Scientist: The target is a Gfo/Idh/MocA-like oxidoreductase N-terminal domain-containing protein from Microlunatus sp. Gsoil 973. The site combines hydrophobic strand and helix surfaces with neighboring loops, and the binder is a 63-residue minibinder.

Target sequence: MRLDSTVTAKSEPVTTVPRVRWGILSTGHIAGVFARDLALMPSEAELGAVASRTIDKAKTFADEYGFARPYGSYAELAADPDIDVVYIASPHSDHFASAKLCLESGKSVLVEKPLTASAADTETLVNLAQERSLFLMEALWTRTNPPAAQGGGDRHLR

Starting binder: MEIELKVKAKDKTEEEAREEFKKELEELLKRGLITPLIATIMFVQLVIQAKENGGEATVRYRQ

Folding the sequences together gives this model.
């Protein structure tokens, strides 16, 4: 029997962009666009898990986009120990509850705009993320802006 | 402290743009200004924004 007494060399600081394990919460059209975009970055993004309110929708989405684990509930996704960050594209009225669930379960979140419906809800999420040392960010891309707000004719990726 | 990363990658291939994004993020990592997870989330946003905006992207992160 051999006992290695130690060692832990203090590792060098991480200076490269690492591969991160993504979950997707909801299986709508915008979730599919994001999933397709993640698939273009296999060195930086692992397609780990996807959740819908029904397992059949999650399985269909997972098969279509190449996710490893479909779940029939958001709570199961939030509890997955092999997920680092969750992209949230549920209906707008559900953003607060979904983000709170993920943050409470130790997952950083990227939330489709709008982040929440109120300043108070946003402050709650920001404080929760800070208390847990987790990341909370609002997704900032034009594919979700209403065409009228952009003056019409806005270009979108295919 | 708020960190803003602006990158212009027009006139570059997508591969060249991604390498430039990584260089910028790796400098922030080296200086201890962001964590590895945050670097990857910012990278994903930069790539997606650049695809939408003809090679220009801006991501903000508040510590």
């Amino acid at each position: 029997m051999r006992l290695d007494s130690t060692v832990t060399a203090k590792s060098e600081p991480v200076t490269t962009v690492p591969r991160v394990r993504w979950g997707i919460l909801s299986t709508g059209h915008i979730a599919g666009v994001f999933a397709r975009d993640l698939a273009l970055m296999p060195s930086e993004a692992e397609l780990g898990a996807v959740a819908s309110r029904t397992i059949d929708k999650a399985k269909t989405f997972a098969d279509e986009y190449g996710f490893a684990r479909p779940y029939g509930s958001y709570a199961e996704l939030a509890a997955d120990p092999d997920i680092d960050v969750v992209y949230i594209a549920s209906p707008h009225s559900d953003h607060f509850a979904s983000a709170k669930l993920c943050l409470e379960s130790g997952k950083s979140v990227l939330v489709e705009k709008p982040l929440t419906a109120s300043a108070a809800d946003t402050e709650t999420l920001v404080n929760l993320a800070q208390e847990r040392s987790l990341f909370l960010m609002e997704a900032l891309w034009t594919r979700t802006n209403p065409p009228a707000a952009q003056g019409g004719g806005d270009r979108h990726l295919r | 402290m708020e960190i803003e990363l602006k990158v212009k990658a027009k006139d570059k291939t997508e591969e060249e743009a991604r390498e430039e994004f990584k260089k910028e993020l790796e400098e922030l990592l080296k200086r201890g200004l962001i964590t590895p997870l945050i670097a990857t989330i910012m990278f994903v946003q930069l790539v997606i924004q650049a695809k939408e905006n003809g090679g220009e992207a801006t991501v903000r992160y508040r510590q």

How do they meet?

Colleague: The binder's second helix lies across target Trp22, Phe34, Met41, Phe135 and Trp141, while its first helix meets the target loop around Val17. All structures here are predicted, and the binding outcomes are computed from them, not measured.

Scientist: What happens with P36I, T40M and F43K together?

Colleague: Binder Pro36 touches target Val14 and Pro18, binder Thr40 hydrogen-bonds to the Pro18 backbone, and binder Phe43 rests against target Val17, Met41 and Glu44. Predicted binding is far weaker. No reliable pose emerges. Putting a charge in place of a packed ring may be costly, but the substitutions can't be separated.

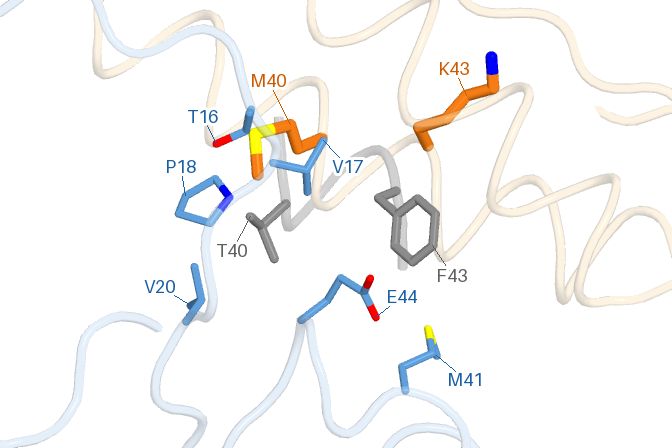
T40M and F43K laid onto the earlier pose near target Val17, Pro18 and Met41, with old side chains gray, new ones orange and target residues blue. The close-ups each come from a single predicted structure, whose polar contacts are dashed; the text counts only contacts that most of the models share.

Scientist: And T40N alone?

Colleague: Besides its backbone bond, binder Thr40 touches target Val20 and Glu44. This variant ranks better and becomes the best design so far. Asn40 keeps the bond to target Pro18 and adds others to Trp22 and the Glu44 backbone. Its amide, both donor and acceptor, probably bridges groups that threonine cannot.

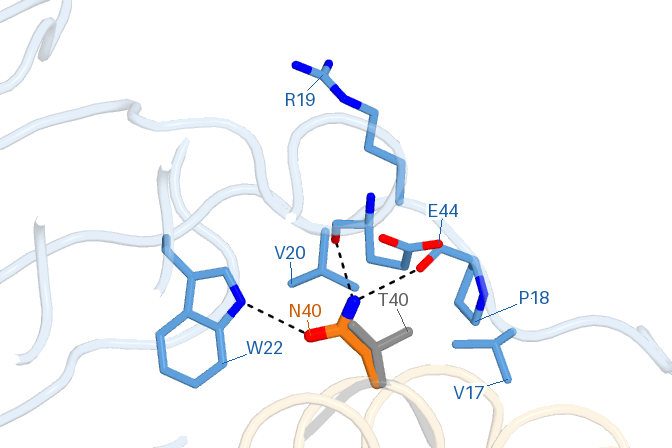
T40N beside target Pro18, Val20, Trp22 and Glu44.

Scientist: With Asn40 carried forward, what does K12I do?

Colleague: Lys12 sits in a binder loop with no consistent target contact. The predicted effect is strongly negative. Ile12 has no consistent partner either, so the contacts don't explain it.

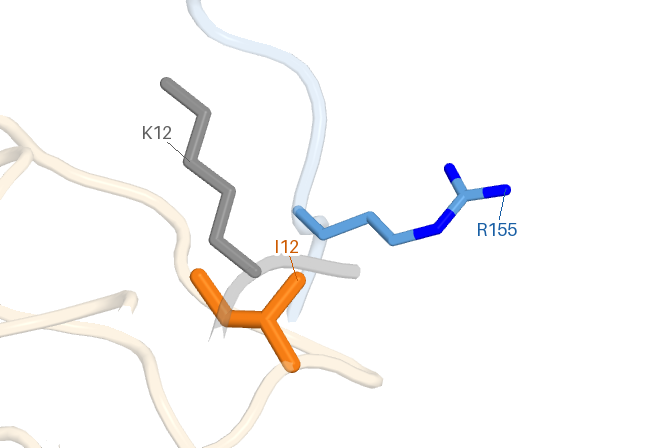
K12I with target Arg155.

Scientist: What about L29H?

Colleague: Leu29, in the binder's first helix, leans on target Thr15 and Thr16. The variant ranks far worse. His29 finds no lasting contact, the pose shifts, and binder Lys22, Leu25 and Glu26 lose packing. A more polar ring may seat this helix poorly.

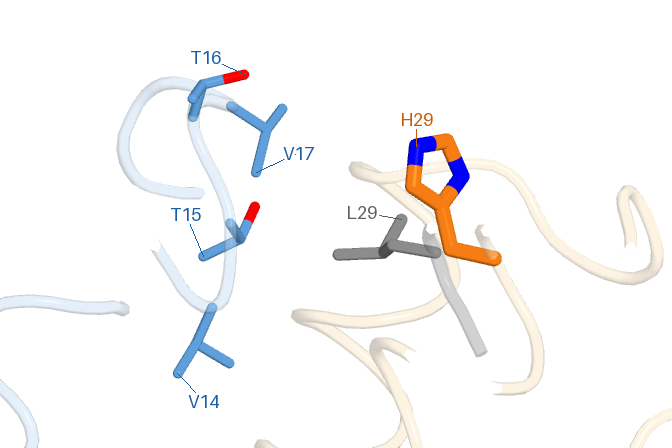
L29H beside target Thr15, Thr16 and Val17.

Scientist: How do L37M, V44W and N53T fare?

Colleague: Binder Leu37 touches target Val20, Val85 and Phe135; binder Val44 nestles among target Trp22, Phe34, Leu38 and Met41; binder Asn53 grazes target Thr142. This is expected to be a much weaker binder. Its placement is uncertain. Tryptophan may overfill the valine's pocket, though that isn't tested alone.

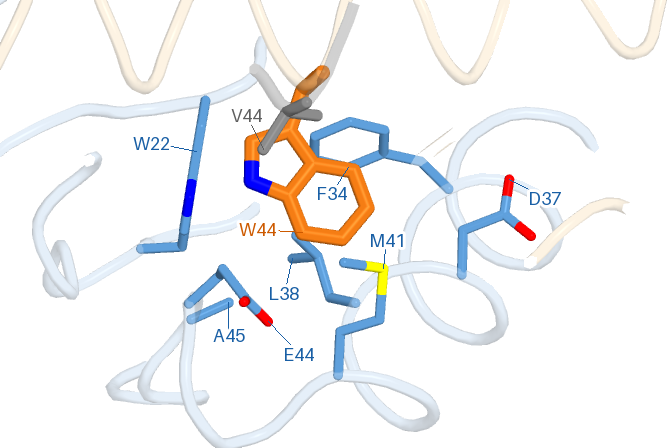
V44W among target Trp22, Phe34, Leu38 and Met41.

Scientist: And F21M, L29M and I38L?

Colleague: Binder Phe21 has no regular target contact, binder Leu29 meets target Thr15 and Thr16, and binder Ile38 meets target Phe135. Predicted binding is stronger, so all three join Asn40 in the best design so far. Met21 still lacks a partner, Met29 reaches target Val17, and Leu38 touches target Phe135 and Met137. Binder Tyr61 also gains Met137, although binder Gln45 loses its bond to the target Leu140 backbone. Better hydrophobic fit is plausible, but no single substitution can take the credit.

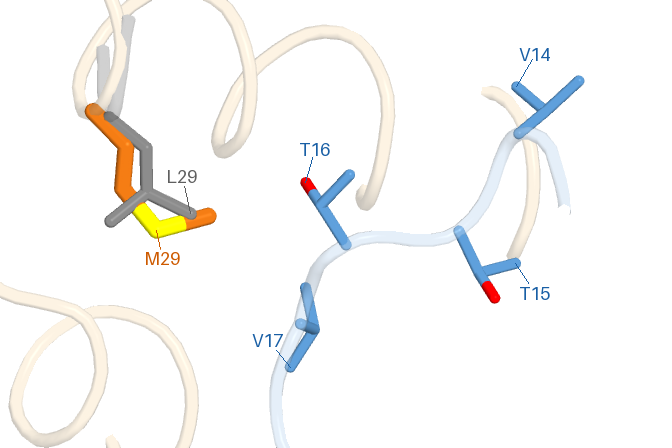
L29M beside target Thr15, Thr16 and Val17.

Scientist: From there, what does P36G do?

Colleague: Pro36 begins the binder's second helix, against target Pro18. The substitution is predicted to impair binding severely. The binder adopts another pose, with Gly36 bonded backbone to backbone with target Thr142. Proline's rigidity may help set the helix in place.

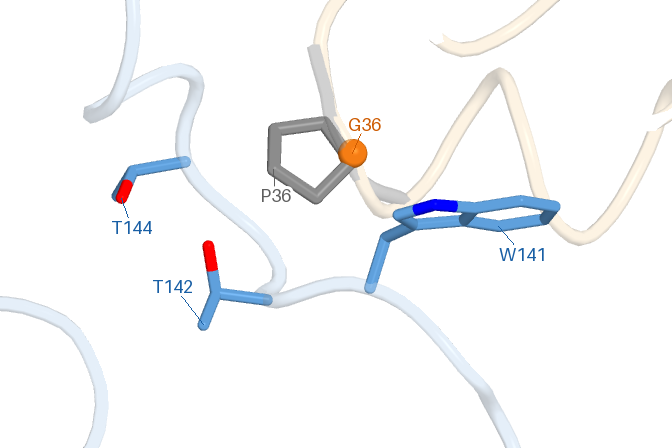
P36G near target Trp141, Thr142 and Thr144, with the earlier binder laid onto the variant's pose.

Scientist: What about L38F?

Colleague: Binder Leu38 lies against target Phe135 and Met137. The variant ranks far worse. Phe38 keeps both partners, but binder Tyr61 loses target Phe135 and binder Glu52 loses packing with target Arg143. The ring may crowd its neighbors, though other contacts are gained and the size of the drop is hard to explain.

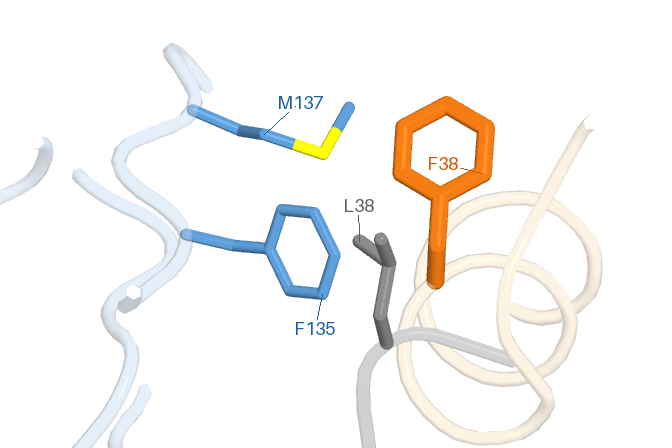
L38F beside target Phe135 and Met137.

Scientist: Suppose L38M, V44I and Q45Y come together?

Colleague: Binder Leu38 covers target Phe135 and Met137, binder Val44 fills its hydrophobic pocket, and binder Gln45 touches target Leu110 and Trp141. The predicted effect is strongly negative. Met38 loses target Met137, Ile44 moves toward target Val20, and Tyr45 bonds to target Glu112. The pose shifts and the first helix sheds contacts, perhaps because added bulk displaces the binder.

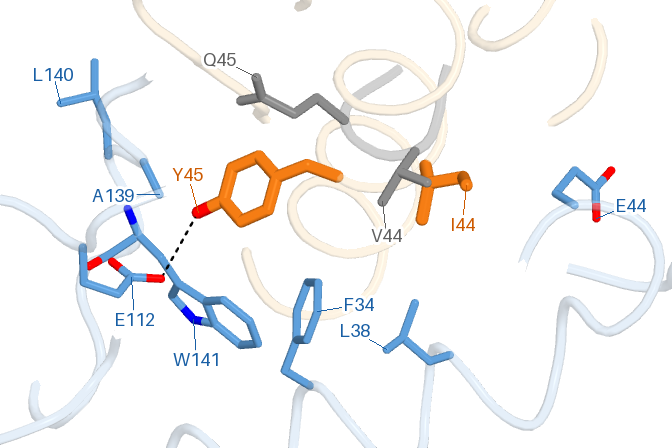
Q45Y and V44I near target Phe34, Glu44, Glu112 and Trp141.

Scientist: And L25I, L38F and K51I?

Colleague: Binder Leu25 touches target Val17, binder Leu38 has the same partners as before, and binder Lys51 forms a salt bridge with target Asp37. Predicted binding is much weaker. Ile25 only brushes Val17, Phe38 keeps leucine's partners, and Ile51 touches Asp37 without pairing charges. L38F alone is already costly, so the others' share is unclear.

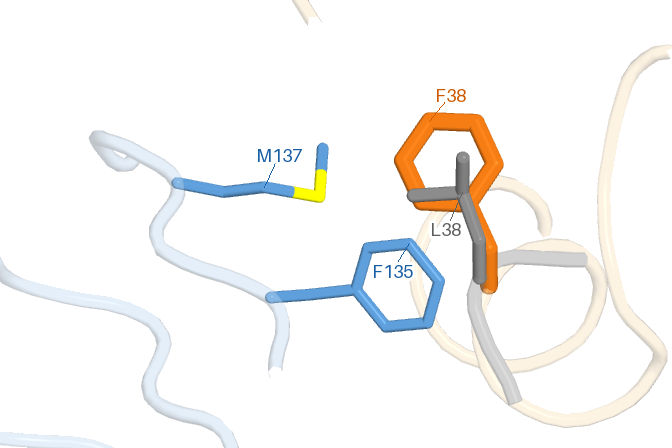
L38F with target Phe135 and Met137.

Scientist: What do K22Q, A39F and Q45R give?

Colleague: Binder Lys22 touches target Val17 and pairs with Glu44, binder Ala39 grazes target Val17, and binder Gln45 meets target Leu110 and Trp141. This variant ranks far worse. In a different pose, Gln22 loses steady contact, Phe39 meets target Leu140, and Arg45 pairs with target Glu44. Relocating a positive charge may favor this rearrangement.

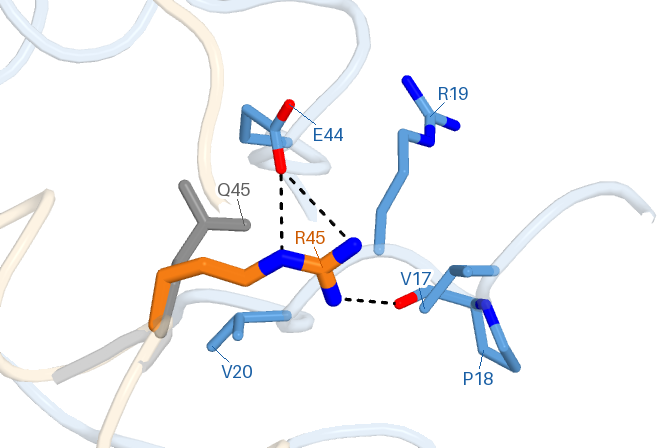
Q45R near target Pro18, Val20 and Glu44, with the earlier binder laid onto the variant's pose.

Scientist: How about E26A?

Colleague: Glu26, in the binder's first helix, touches target Thr16. Predicted binding is essentially unchanged, and Glu26 stays. Ala26 only skims target Thr15 and Thr16, suggesting that this contact contributes little.

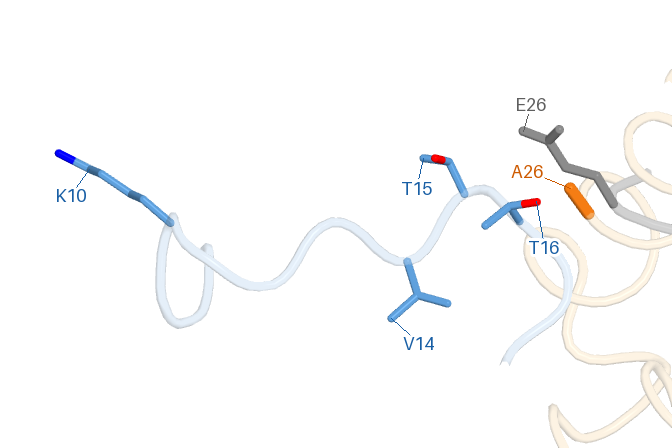
E26A beside target Thr15 and Thr16.

Scientist: And R18K, N40H and E52K?

Colleague: Binder Arg18 bonds to the target Leu40 backbone, binder Asn40 links target Pro18, Trp22 and Glu44, and binder Glu52 lies against target Trp141 and Arg143. Together they are predicted to impair binding greatly. The pose changes: Lys18 has no steady partner, His40 moves to target Leu140 and Trp141, and Lys52 pairs with target Asp84 near the like-charged target Arg21. Losing the amide's bonds or reversing the charge beside Arg143 could be responsible.

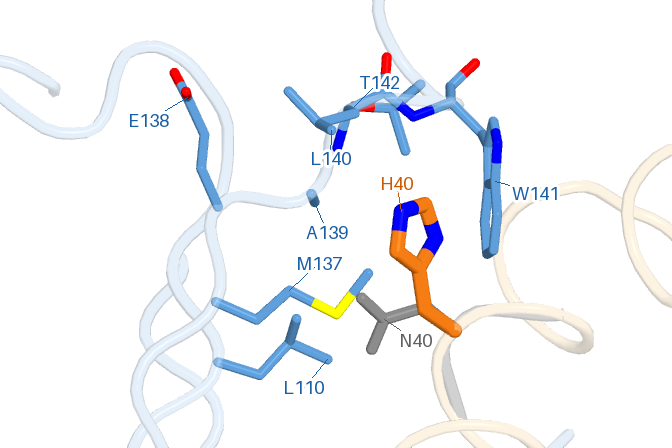
N40H near target Leu110, Leu140 and Trp141, with the earlier binder laid onto the variant's pose.

Scientist: What does Q45R do by itself?

Colleague: Binder Gln45 sits against target Leu110 and Trp141. The variant is expected to be a far weaker binder. The pose again changes, with Arg45 bonding to the target Pro18 backbone and pairing with target Glu44. This substitution is enough to move the binder, probably because a long, charged side chain suits the original hydrophobic surroundings poorly.

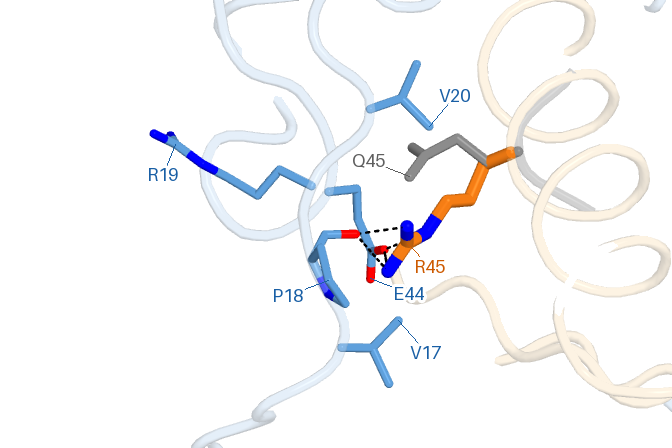
Q45R near target Pro18 and Glu44, with the earlier binder laid onto the variant's pose.

Scientist: What about V7F?

Colleague: Val7, in the binder's first strand, has no consistent target contact. The variant ranks about the same and isn't kept. Phe7 also stays off the interface, which likely explains the tolerance, although binder Glu52 loses packing with target Arg143.

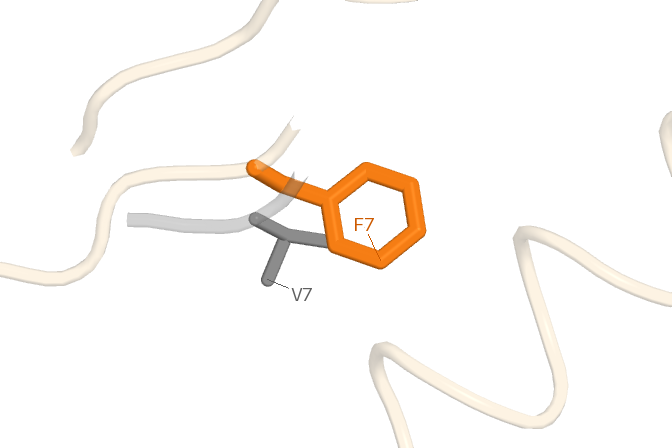
V7F, with no target residue near enough to draw.

Scientist: And R18K by itself?

Colleague: Binder Arg18 hydrogen-bonds to the target Leu40 backbone. The predicted effect is neutral, and Arg18 stays. Lys18 makes the same bond, which points toward N40H, E52K or their combination as the trouble in the earlier triple variant.

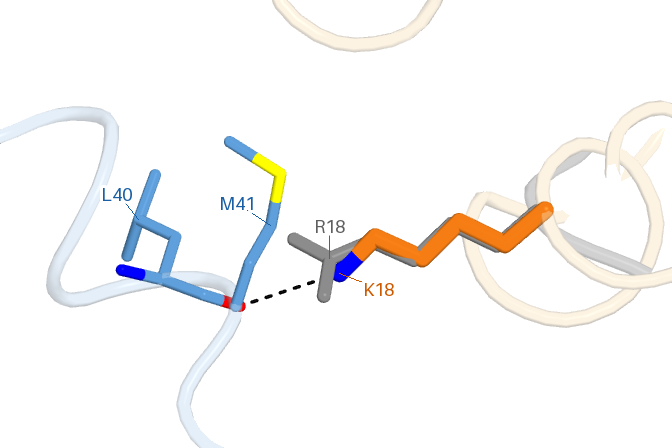
R18K beside target Leu40 and Met41.

Scientist: What does E26R do?

Colleague: Binder Glu26 rests on target Thr16. Predicted binding is about the same, so the substitution isn't carried forward. Arg26 touches target Thr15 instead. With glutamate, alanine and arginine ranking alike, charge seems unimportant here.

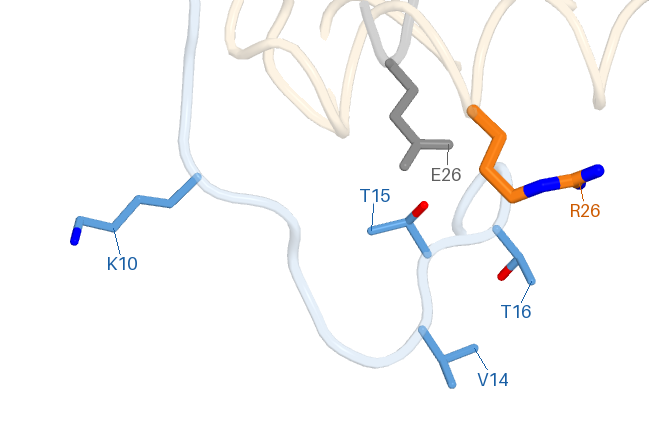
E26R near target Lys10, Thr15 and Thr16.

Scientist: Which design is best overall?

Colleague: The one carrying F21M, L29M, I38L and T40N. It ranks far better than the start, and its interface is predicted with confidence.

Final binder: MEIELKVKAKDKTEEEAREEMKKELEELMKRGLITPLLANIMFVQLVIQAKENGGEATVRYRQ

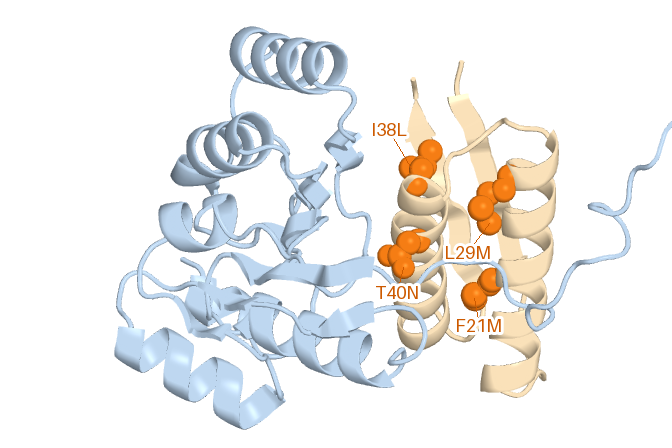
The final complex, with the target pale blue, the binder pale orange and side chains that differ from the start as orange spheres.

Scientist: So what does this target want from a binder?

Colleague: The predictions favor a closely fitting, largely hydrophobic second helix. Binder Leu37, Leu38 and Ile41 cover the strands around target Phe135, while binder Phe43, Val44 and Ile48 cover the surface around target Phe34 and Met41. Binder Asn40 supplies an amide for target Pro18, Trp22 and Glu44, the only gain traced to a single substitution. Rigid Pro36 and uncharged Gln45 in the binder appear to preserve the pose.

Around that core, the favored design places nonpolar Leu25 and Met29 against target Val17, and its Lys22 and Lys51 pair with target Glu44 and Asp37. Binder position 26 tolerates variety, and 18 accepts arginine or lysine.

The predictions argue against glycine at binder position 36, histidine at 29, phenylalanine at 38, arginine at 45 and, for unexplained reasons, isoleucine at 12. Extra bulk at 44 and positive charge at 43 or 52 also look risky, though that evidence comes only from combined substitutions.